The target is a bacterial heme NO-binding domain-containing protein. Its site combines hydrophobic and aromatic side chains on helices with polar and charged residues in neighbouring loops.

Target sequence: MKGIIFTEFLNFVSELYGEDTVDDMLEESALASGGAYTSVGSYPHEEFHSLCQALEHQTQTPVRRILHDFGIRLSVTFVQKYAAFFCRCSHYFDFIESIEDYIHKEVRKLYPDAELPSFKICERTTERLVVEYTSPRRLCALAEGLFEGTALYFDKKVLVQSETCRSEDKTVRFTIDLI

Starting design, a 73-residue minibinder: GEYDLKTFDGAFEYFMEIARKKLESGDDDELEKADRLLMIGFPFMMYYLFEADEEDDEELAEVMRKLIRRLQQ

A model of the two together, with the target as the first chain:
Amino acid sequence: MKGIIFTEFLNFVSELYGEDTVDDMLEESALASGGAYTSVGSYPHEEFHSLCQALEHQTQTPVRRILHDFGIRLSVTFVQKYAAFFCRCSHYFDFIESIEDYIHKEVRKLYPDAELPSFKICERTTERLVVEYTSPRRLCALAEGLFEGTALYFDKKVLVQSETCRSEDKTVRFTIDLI
Amino acid sequence: GEYDLKTFDGAFEYFMEIARKKLESGDDDELEKADRLLMIGFPFMMYYLFEADEEDDEELAEVMRKLIRRLQQ
Repeated sequence: MKGIIFTEFLNFVSELYGEDTVDDMLEESALASGGAYTSVGSYPHEEFHSLCQALEHQTQTPVRRILHDFGIRLSVTFVQKYAAFFCRCSHYFDFIESIEDYIHKEVRKLYPDAELPSFKICERTTERLVVEYTSPRRLCALAEGLFEGTALYFDKKVLVQSETCRSEDKTVRFTIDLI
Repeated sequence: GEYDLKTFDGAFEYFMEIARKKLESGDDDELEKADRLLMIGFPFMMYYLFEADEEDDEELAEVMRKLIRRLQQ
């Protein structure tokens, strides 16, 4: 997991709870990194989970809610920093579907031997999109927040639900309903 | 220059700058090319941020350099 996810998480915690909570969270987590992240560094996924668990203890906010809120916060950063990805489509579901199409048609040509995440559209109606995402690193609540937050760029409010991450196949099914 | 194309971060930021300039050009062919290549680049960015290990950085940087070359044609 890249260090920018960690530095953005520390910024998120500072903004929401203050610097004292950041310090307390870092001390409780007892991380190998010591919490000294660089945006370009790579760090174990387990350190991110340890940070979330420590924040839950410090704030009494469930990890699912922490991750969901962080996903919304991170989506704002992505839209601001990477506006070019989002400005080309007028409809959110069209945007999501075009990602799958390009993964199947172009990405596999450029990187055929990689274990790239699978991204599949299972259902689309006027008011619902169902997506399956396969990844070795499952962050269901974070992804729910990212879907919800990015939909706001398209002036859409959505309810996002994920199926329980109980399978060993590393696949999560997201149901995105327009509301 | 200001971009280190040996790294994913440098190559990706350069790719984004060129793509953005093409989207602003007002040329339909440039706009369509930039749209297509941005949609290819997005999954690589997401993989880099959340899934990739340190060992993948050079290979992913090469993918971004390939996308840059396509964008500049």

The binder's second helix lies along target F78, F85, I99 and V107, flanked by its first and third helices. All structures and binding effects here are computed estimates, pending experimental confirmation. Edits always refer to the binder, and each mutant is compared with the parent sequence, the best design so far.

## E51->R + L67->R

E51 hydrogen-bonds to target Y133 and S135 beside R137, and L67 rests on target L110. This mutant ranks far lower, and the model cannot place it reliably. Repulsion from target R137 or charge at a hydrophobic contact could be responsible. The starting design remains the parent sequence.

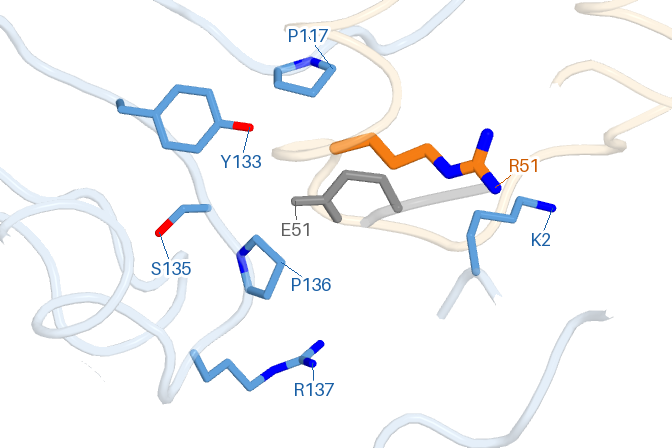
E51->R near target Y133, S135 and R137, with the old side chain gray, the new one orange and target residues blue. In every panel, a dashed line is a polar contact in that particular model; only those that persist from model to model count as bonds in the text.

## D53->T + D56->H

D53 forms a salt bridge with target R137, while D56 grazes target Y111. The pair is predicted to diminish binding. T53 only brushes target S42, H56 finds no lasting partner, and binder F44 leaves target L110 and Y111. Losing the salt bridge plausibly contributes.

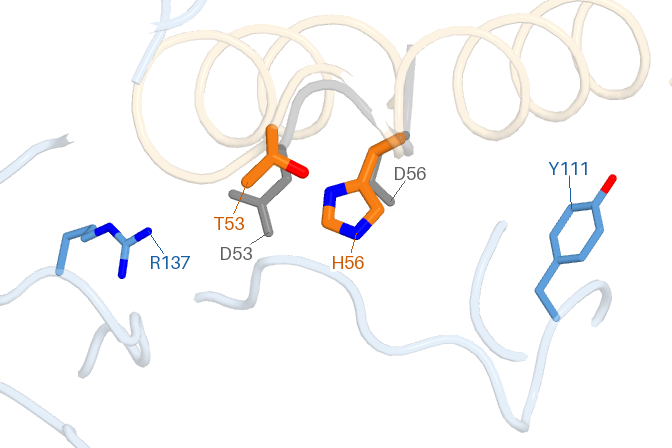
D53->T + D56->H with target Y111 and R137.

## L38->D + L67->R

L38 sits against target A84 and F85, and L67 against target L110. The mutant is a much poorer predicted binder, with no dependable docked structure. Both edits put charge at hydrophobic contacts, where shedding water is probably costly.

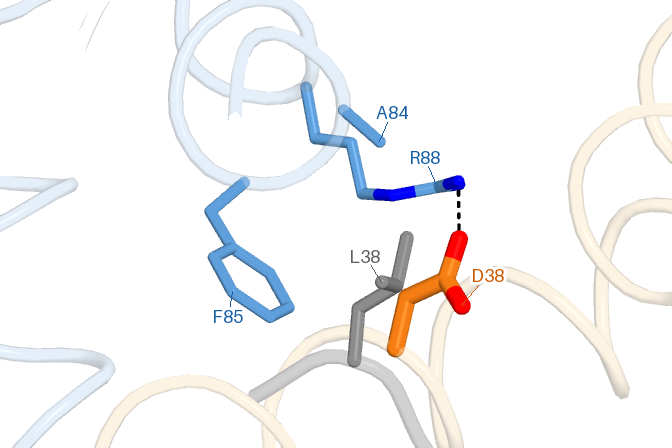
L38->D with target A84, F85 and R88.

## L38->W + P43->V + E51->N

L38 meets target A84 and F85, P43 meets target I103 and V107, and E51 bonds to target Y133 and S135. The combination underperforms in silico. W38 keeps leucine's partners, but V43 loses V107 and N51 makes only glancing contacts. A looser fit may explain the drop.

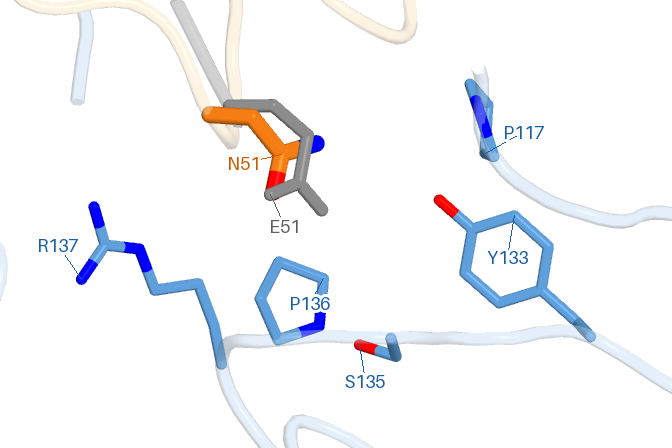
E51->N with target Y133, P136 and R137.

## F42->L + L49->V + F50->M

F42 touches target F85 and I99. L49 contacts target F78 and shares a backbone hydrogen bond with target K2, while F50 nestles among target I5, L74, F78 and L142. By the model, this mutant is less likely to bind. L42 keeps its partners and adds target F95, but V49 shifts to target I4 and I5, losing the backbone bond, and M50 merely skims target M1 and R137. Vacating the hydrophobic pocket is a likely cost.

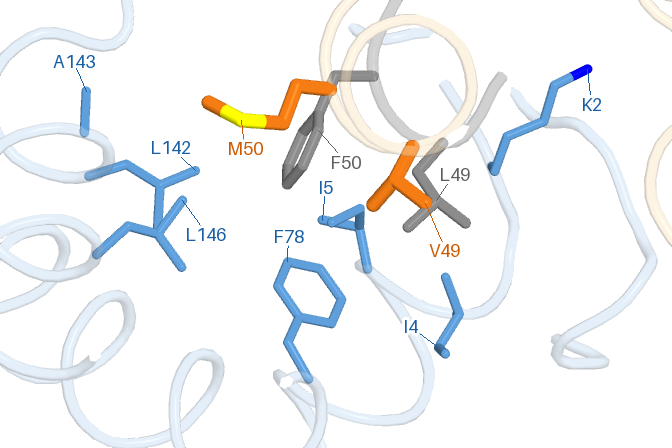
F50->M + L49->V with target K2, I5, F78 and L142.

## F12->L + Y48->G + E51->G

F12 lies against target Y82 and F85, Y48 hydrogen-bonds to target K2, and E51 to target Y133 and S135. The ranking is essentially unchanged, and the parent sequence stays. L12 retains Y82, G48 hardly reaches K2, and G51 bonds to target R137 through the backbone. New salt bridges, from binder D9 and E13 to target K2 and K81 respectively, may offset the losses.

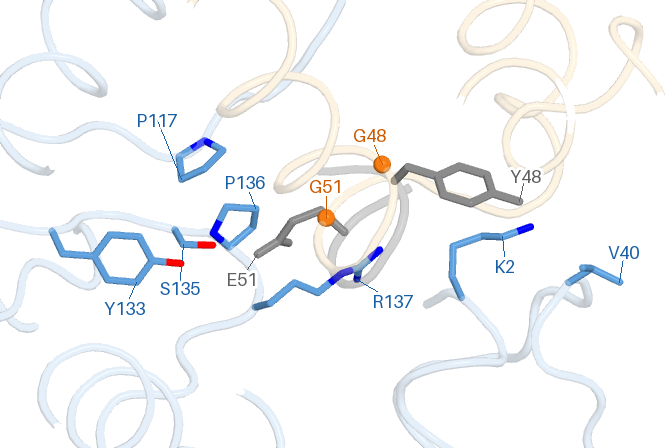
E51->G + Y48->G with target K2, Y133, S135 and R137.

## F12->K + D56->L

F12 contacts the rings of target Y82 and F85, and D56 sits at the edge of target Y111. These edits are predicted to diminish binding sharply, leaving the binder's placement uncertain. Lysine probably suits the aromatic patch less than phenylalanine or leucine does, though L56 may also contribute.

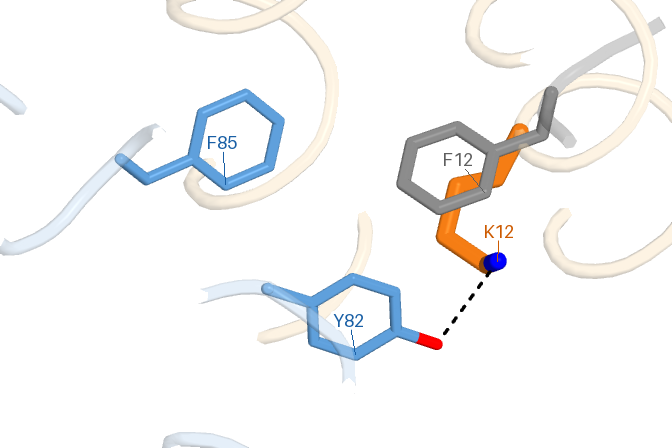
F12->K with target Y82 and F85.

## E13->W + E51->W + E59->W

E13 grazes target K81 and Y82, E51 bonds to target Y133 and S135, and E59 touches target Y111. The mutant ranks lower. W13 settles against K81 and Y82, W51 covers target P117 and its old neighbours without the hydrogen bonds, and W59 moves to target A114. Binder M39, P43 and F44 lose hydrophobic contacts, suggesting that the added bulk unseats the central helix.

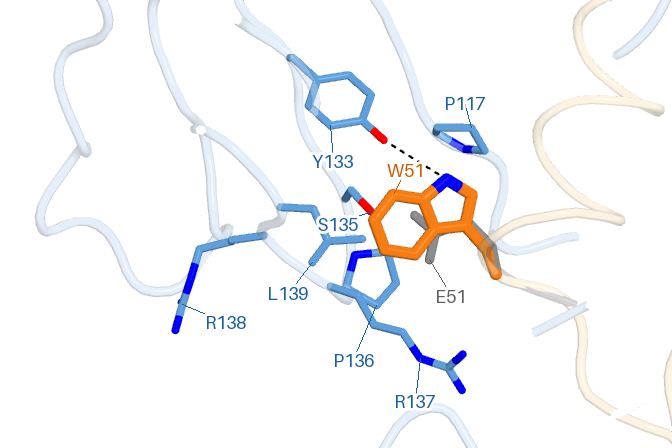
E51->W with target P117, Y133, S135 and R137.

## M46->W + E51->Y

M46 rests on target F78, and E51 bonds to target Y133 and S135. The result is a poorer predicted binder whose position the model cannot settle. Crowding by the larger rings is possible, but there are no reliable contacts to confirm it.

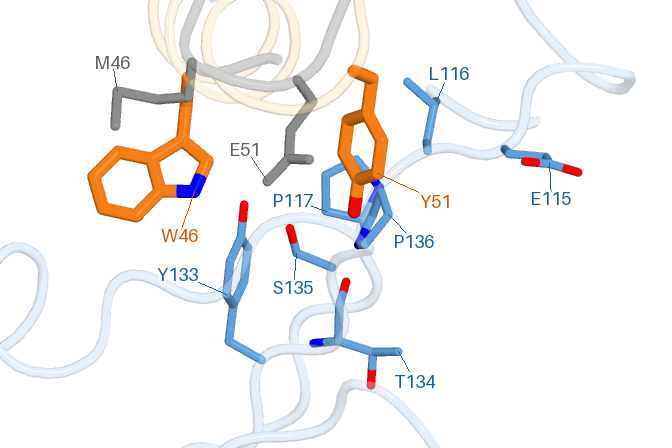
E51->Y + M46->W laid onto the parent sequence's pose, with target L116, P117, Y133 and S135.

## M45->F + D56->E

M45 touches target Y82 and F85, while D56 just reaches target Y111. This mutant outperforms by a wide margin in silico and becomes the parent sequence. F45 keeps both partners and adds target F78, and E56 hydrogen-bonds to Y111. Binder E13 also gains a hydrogen bond to Y82. A ring seems to fill the aromatic cluster better, and glutamate's extra length may bring the tyrosine within reach, but their separate shares are unknown.

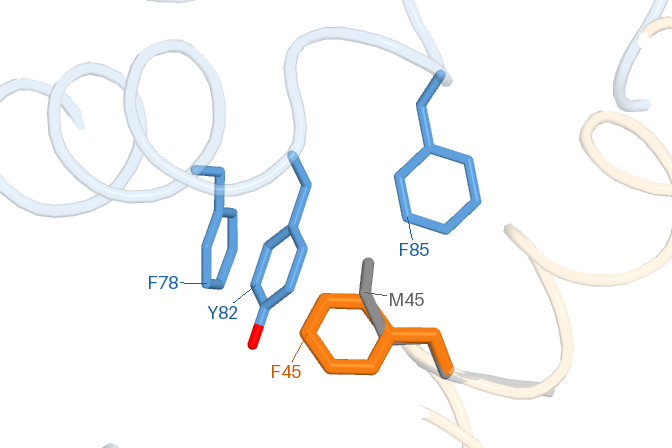
M45->F with target F78, Y82 and F85.

## Y48->N + E51->Q + L60->Y

Y48 leans on target K2, E51 bonds to target Y133, S135 and R137, and L60 touches target Y111. The mutant is much less likely to bind, by the model. N48 scarcely meets K2, Q51 trades its bonds for contact with target P136, and Y60 has no stable partner. Binder F12, M16 and L38 all leave target F85. Since glycines at 48 and 51 are tolerated in an earlier mutant, this wider shift may matter more than those two side chains.

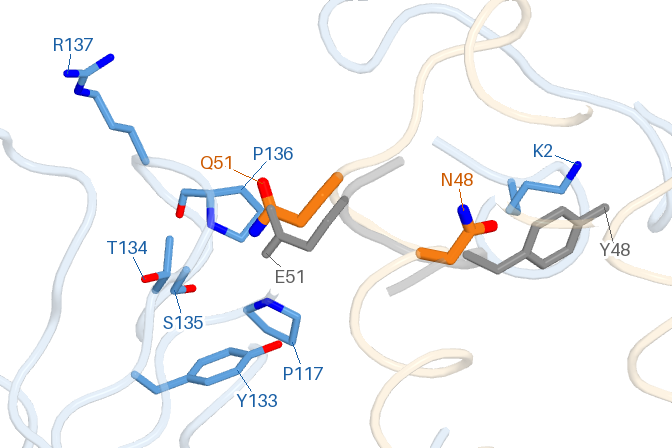
E51->Q + Y48->N with target K2, Y133, P136 and R137.

## D9->E + L38->I + L49->A

D9 touches target V40, L38 target A84 and F85, and L49 target K2, I5 and F78. The trio ranks far lower. E9 gains a salt bridge with K2, and I38 adds target R88. A49 keeps the backbone bond to K2 but loses I5 and F78, while binder F42 leaves target F95 and I99. The added charge pairing apparently cannot replace hydrophobic packing.

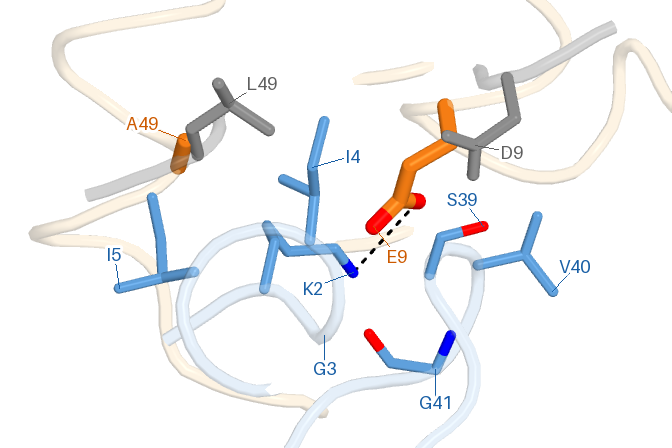
L49->A + D9->E with target K2, I5 and V40.

## F12->G + L31->F + F50->Y

F12 meets target Y82 and F85, L31 brushes target R88, and F50 occupies the pocket of target I5, L74, F78 and L142. The mutant underperforms badly in silico. G12 and F31 make no persistent contact, and Y50 exchanges F78 for target L146. Glycine strips the aromatic patch and may weaken the binder's helix, while tyrosine's hydroxyl may suit the nonpolar pocket poorly.

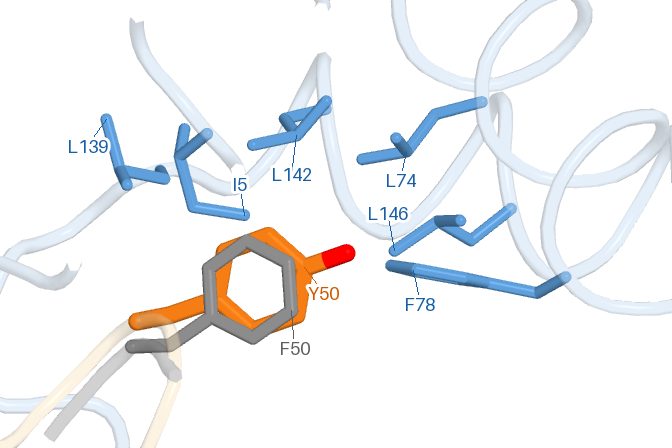
F50->Y with target I5, L74, F78, L142 and L146.

## R20->E + S25->E + D28->E

None of these residues holds a consistent contact with the target. The edits are predicted to boost binding, and the mutant becomes the parent sequence. E20 now touches target A84, while E25 and E28 remain free. The contacts explain little, though extra negative charge might complement target K81 and R88.

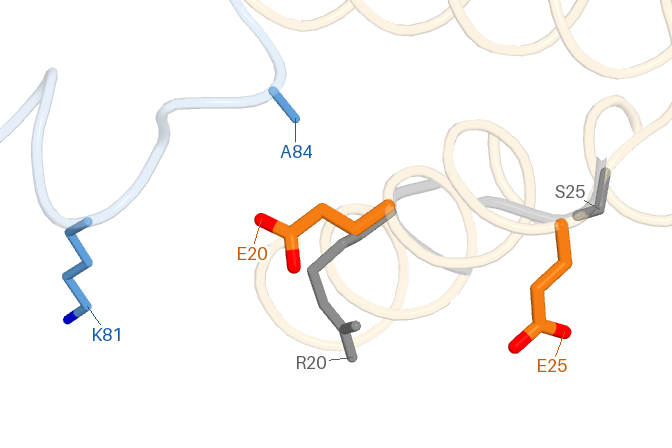
R20->E + S25->E with target K81 and A84.

## L31->K + V63->A

L31 grazes target R88, and V63 now rests on target L110. This mutant is a poorer predicted binder. K31 stays marginal beside R88, and A63 nearly loses L110. Binder L67 picks up that contact, but binder F45 leaves target F85. Like-charge repulsion and thinner packing are both plausible causes.

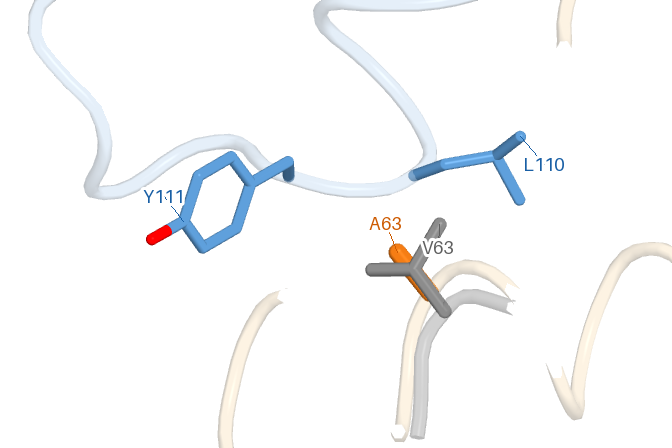
V63->A with target L110 and Y111.

## What the predictions favor

The best design carries R20->E + S25->E + D28->E + M45->F + D56->E. It ranks far higher than the start, with a confidently modelled interface.

Final sequence: GEYDLKTFDGAFEYFMEIAEKKLEEGDEDELEKADRLLMIGFPFFMYYLFEADEEEDEELAEVMRKLIRRLQQ

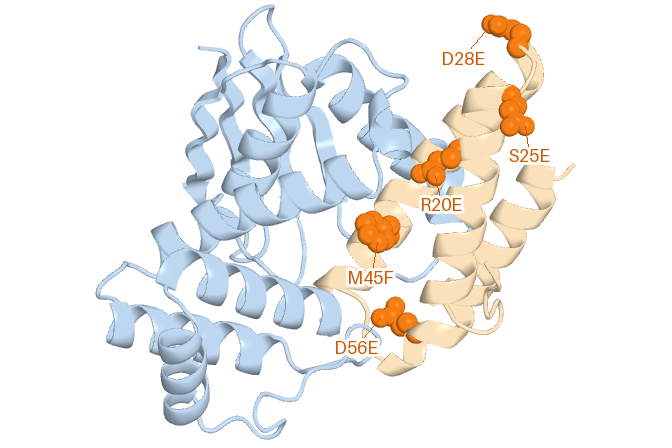
The final complex, with the target pale blue, the binder pale orange and side chains that differ from the start as orange spheres.

The predictions favor a continuous hydrophobic face. Binder F12, L38 and F45 cover the region around target Y82 and F85, while L49 and F50 fill the pocket by target I5 and F78. Binder M39, F42, P43 and F44 extend the face from target F95 to Y111. Phenylalanine features at 45 and 50, and leucine appears tolerable at 12.

At the rim, the favored design uses acidic side chains: binder D53 pairs with target R137, E56 bonds to target Y111, and E51 bonds to target Y133 and S135, although one mutant manages with glycine at 51.

The predictions argue against charge at binder positions 12, 38 and 67, smaller side chains at 49 and 63, large rings at 46 and 51, and methionine or tyrosine at 50. Every mutant combines edits, so these preferences for individual positions remain inferences.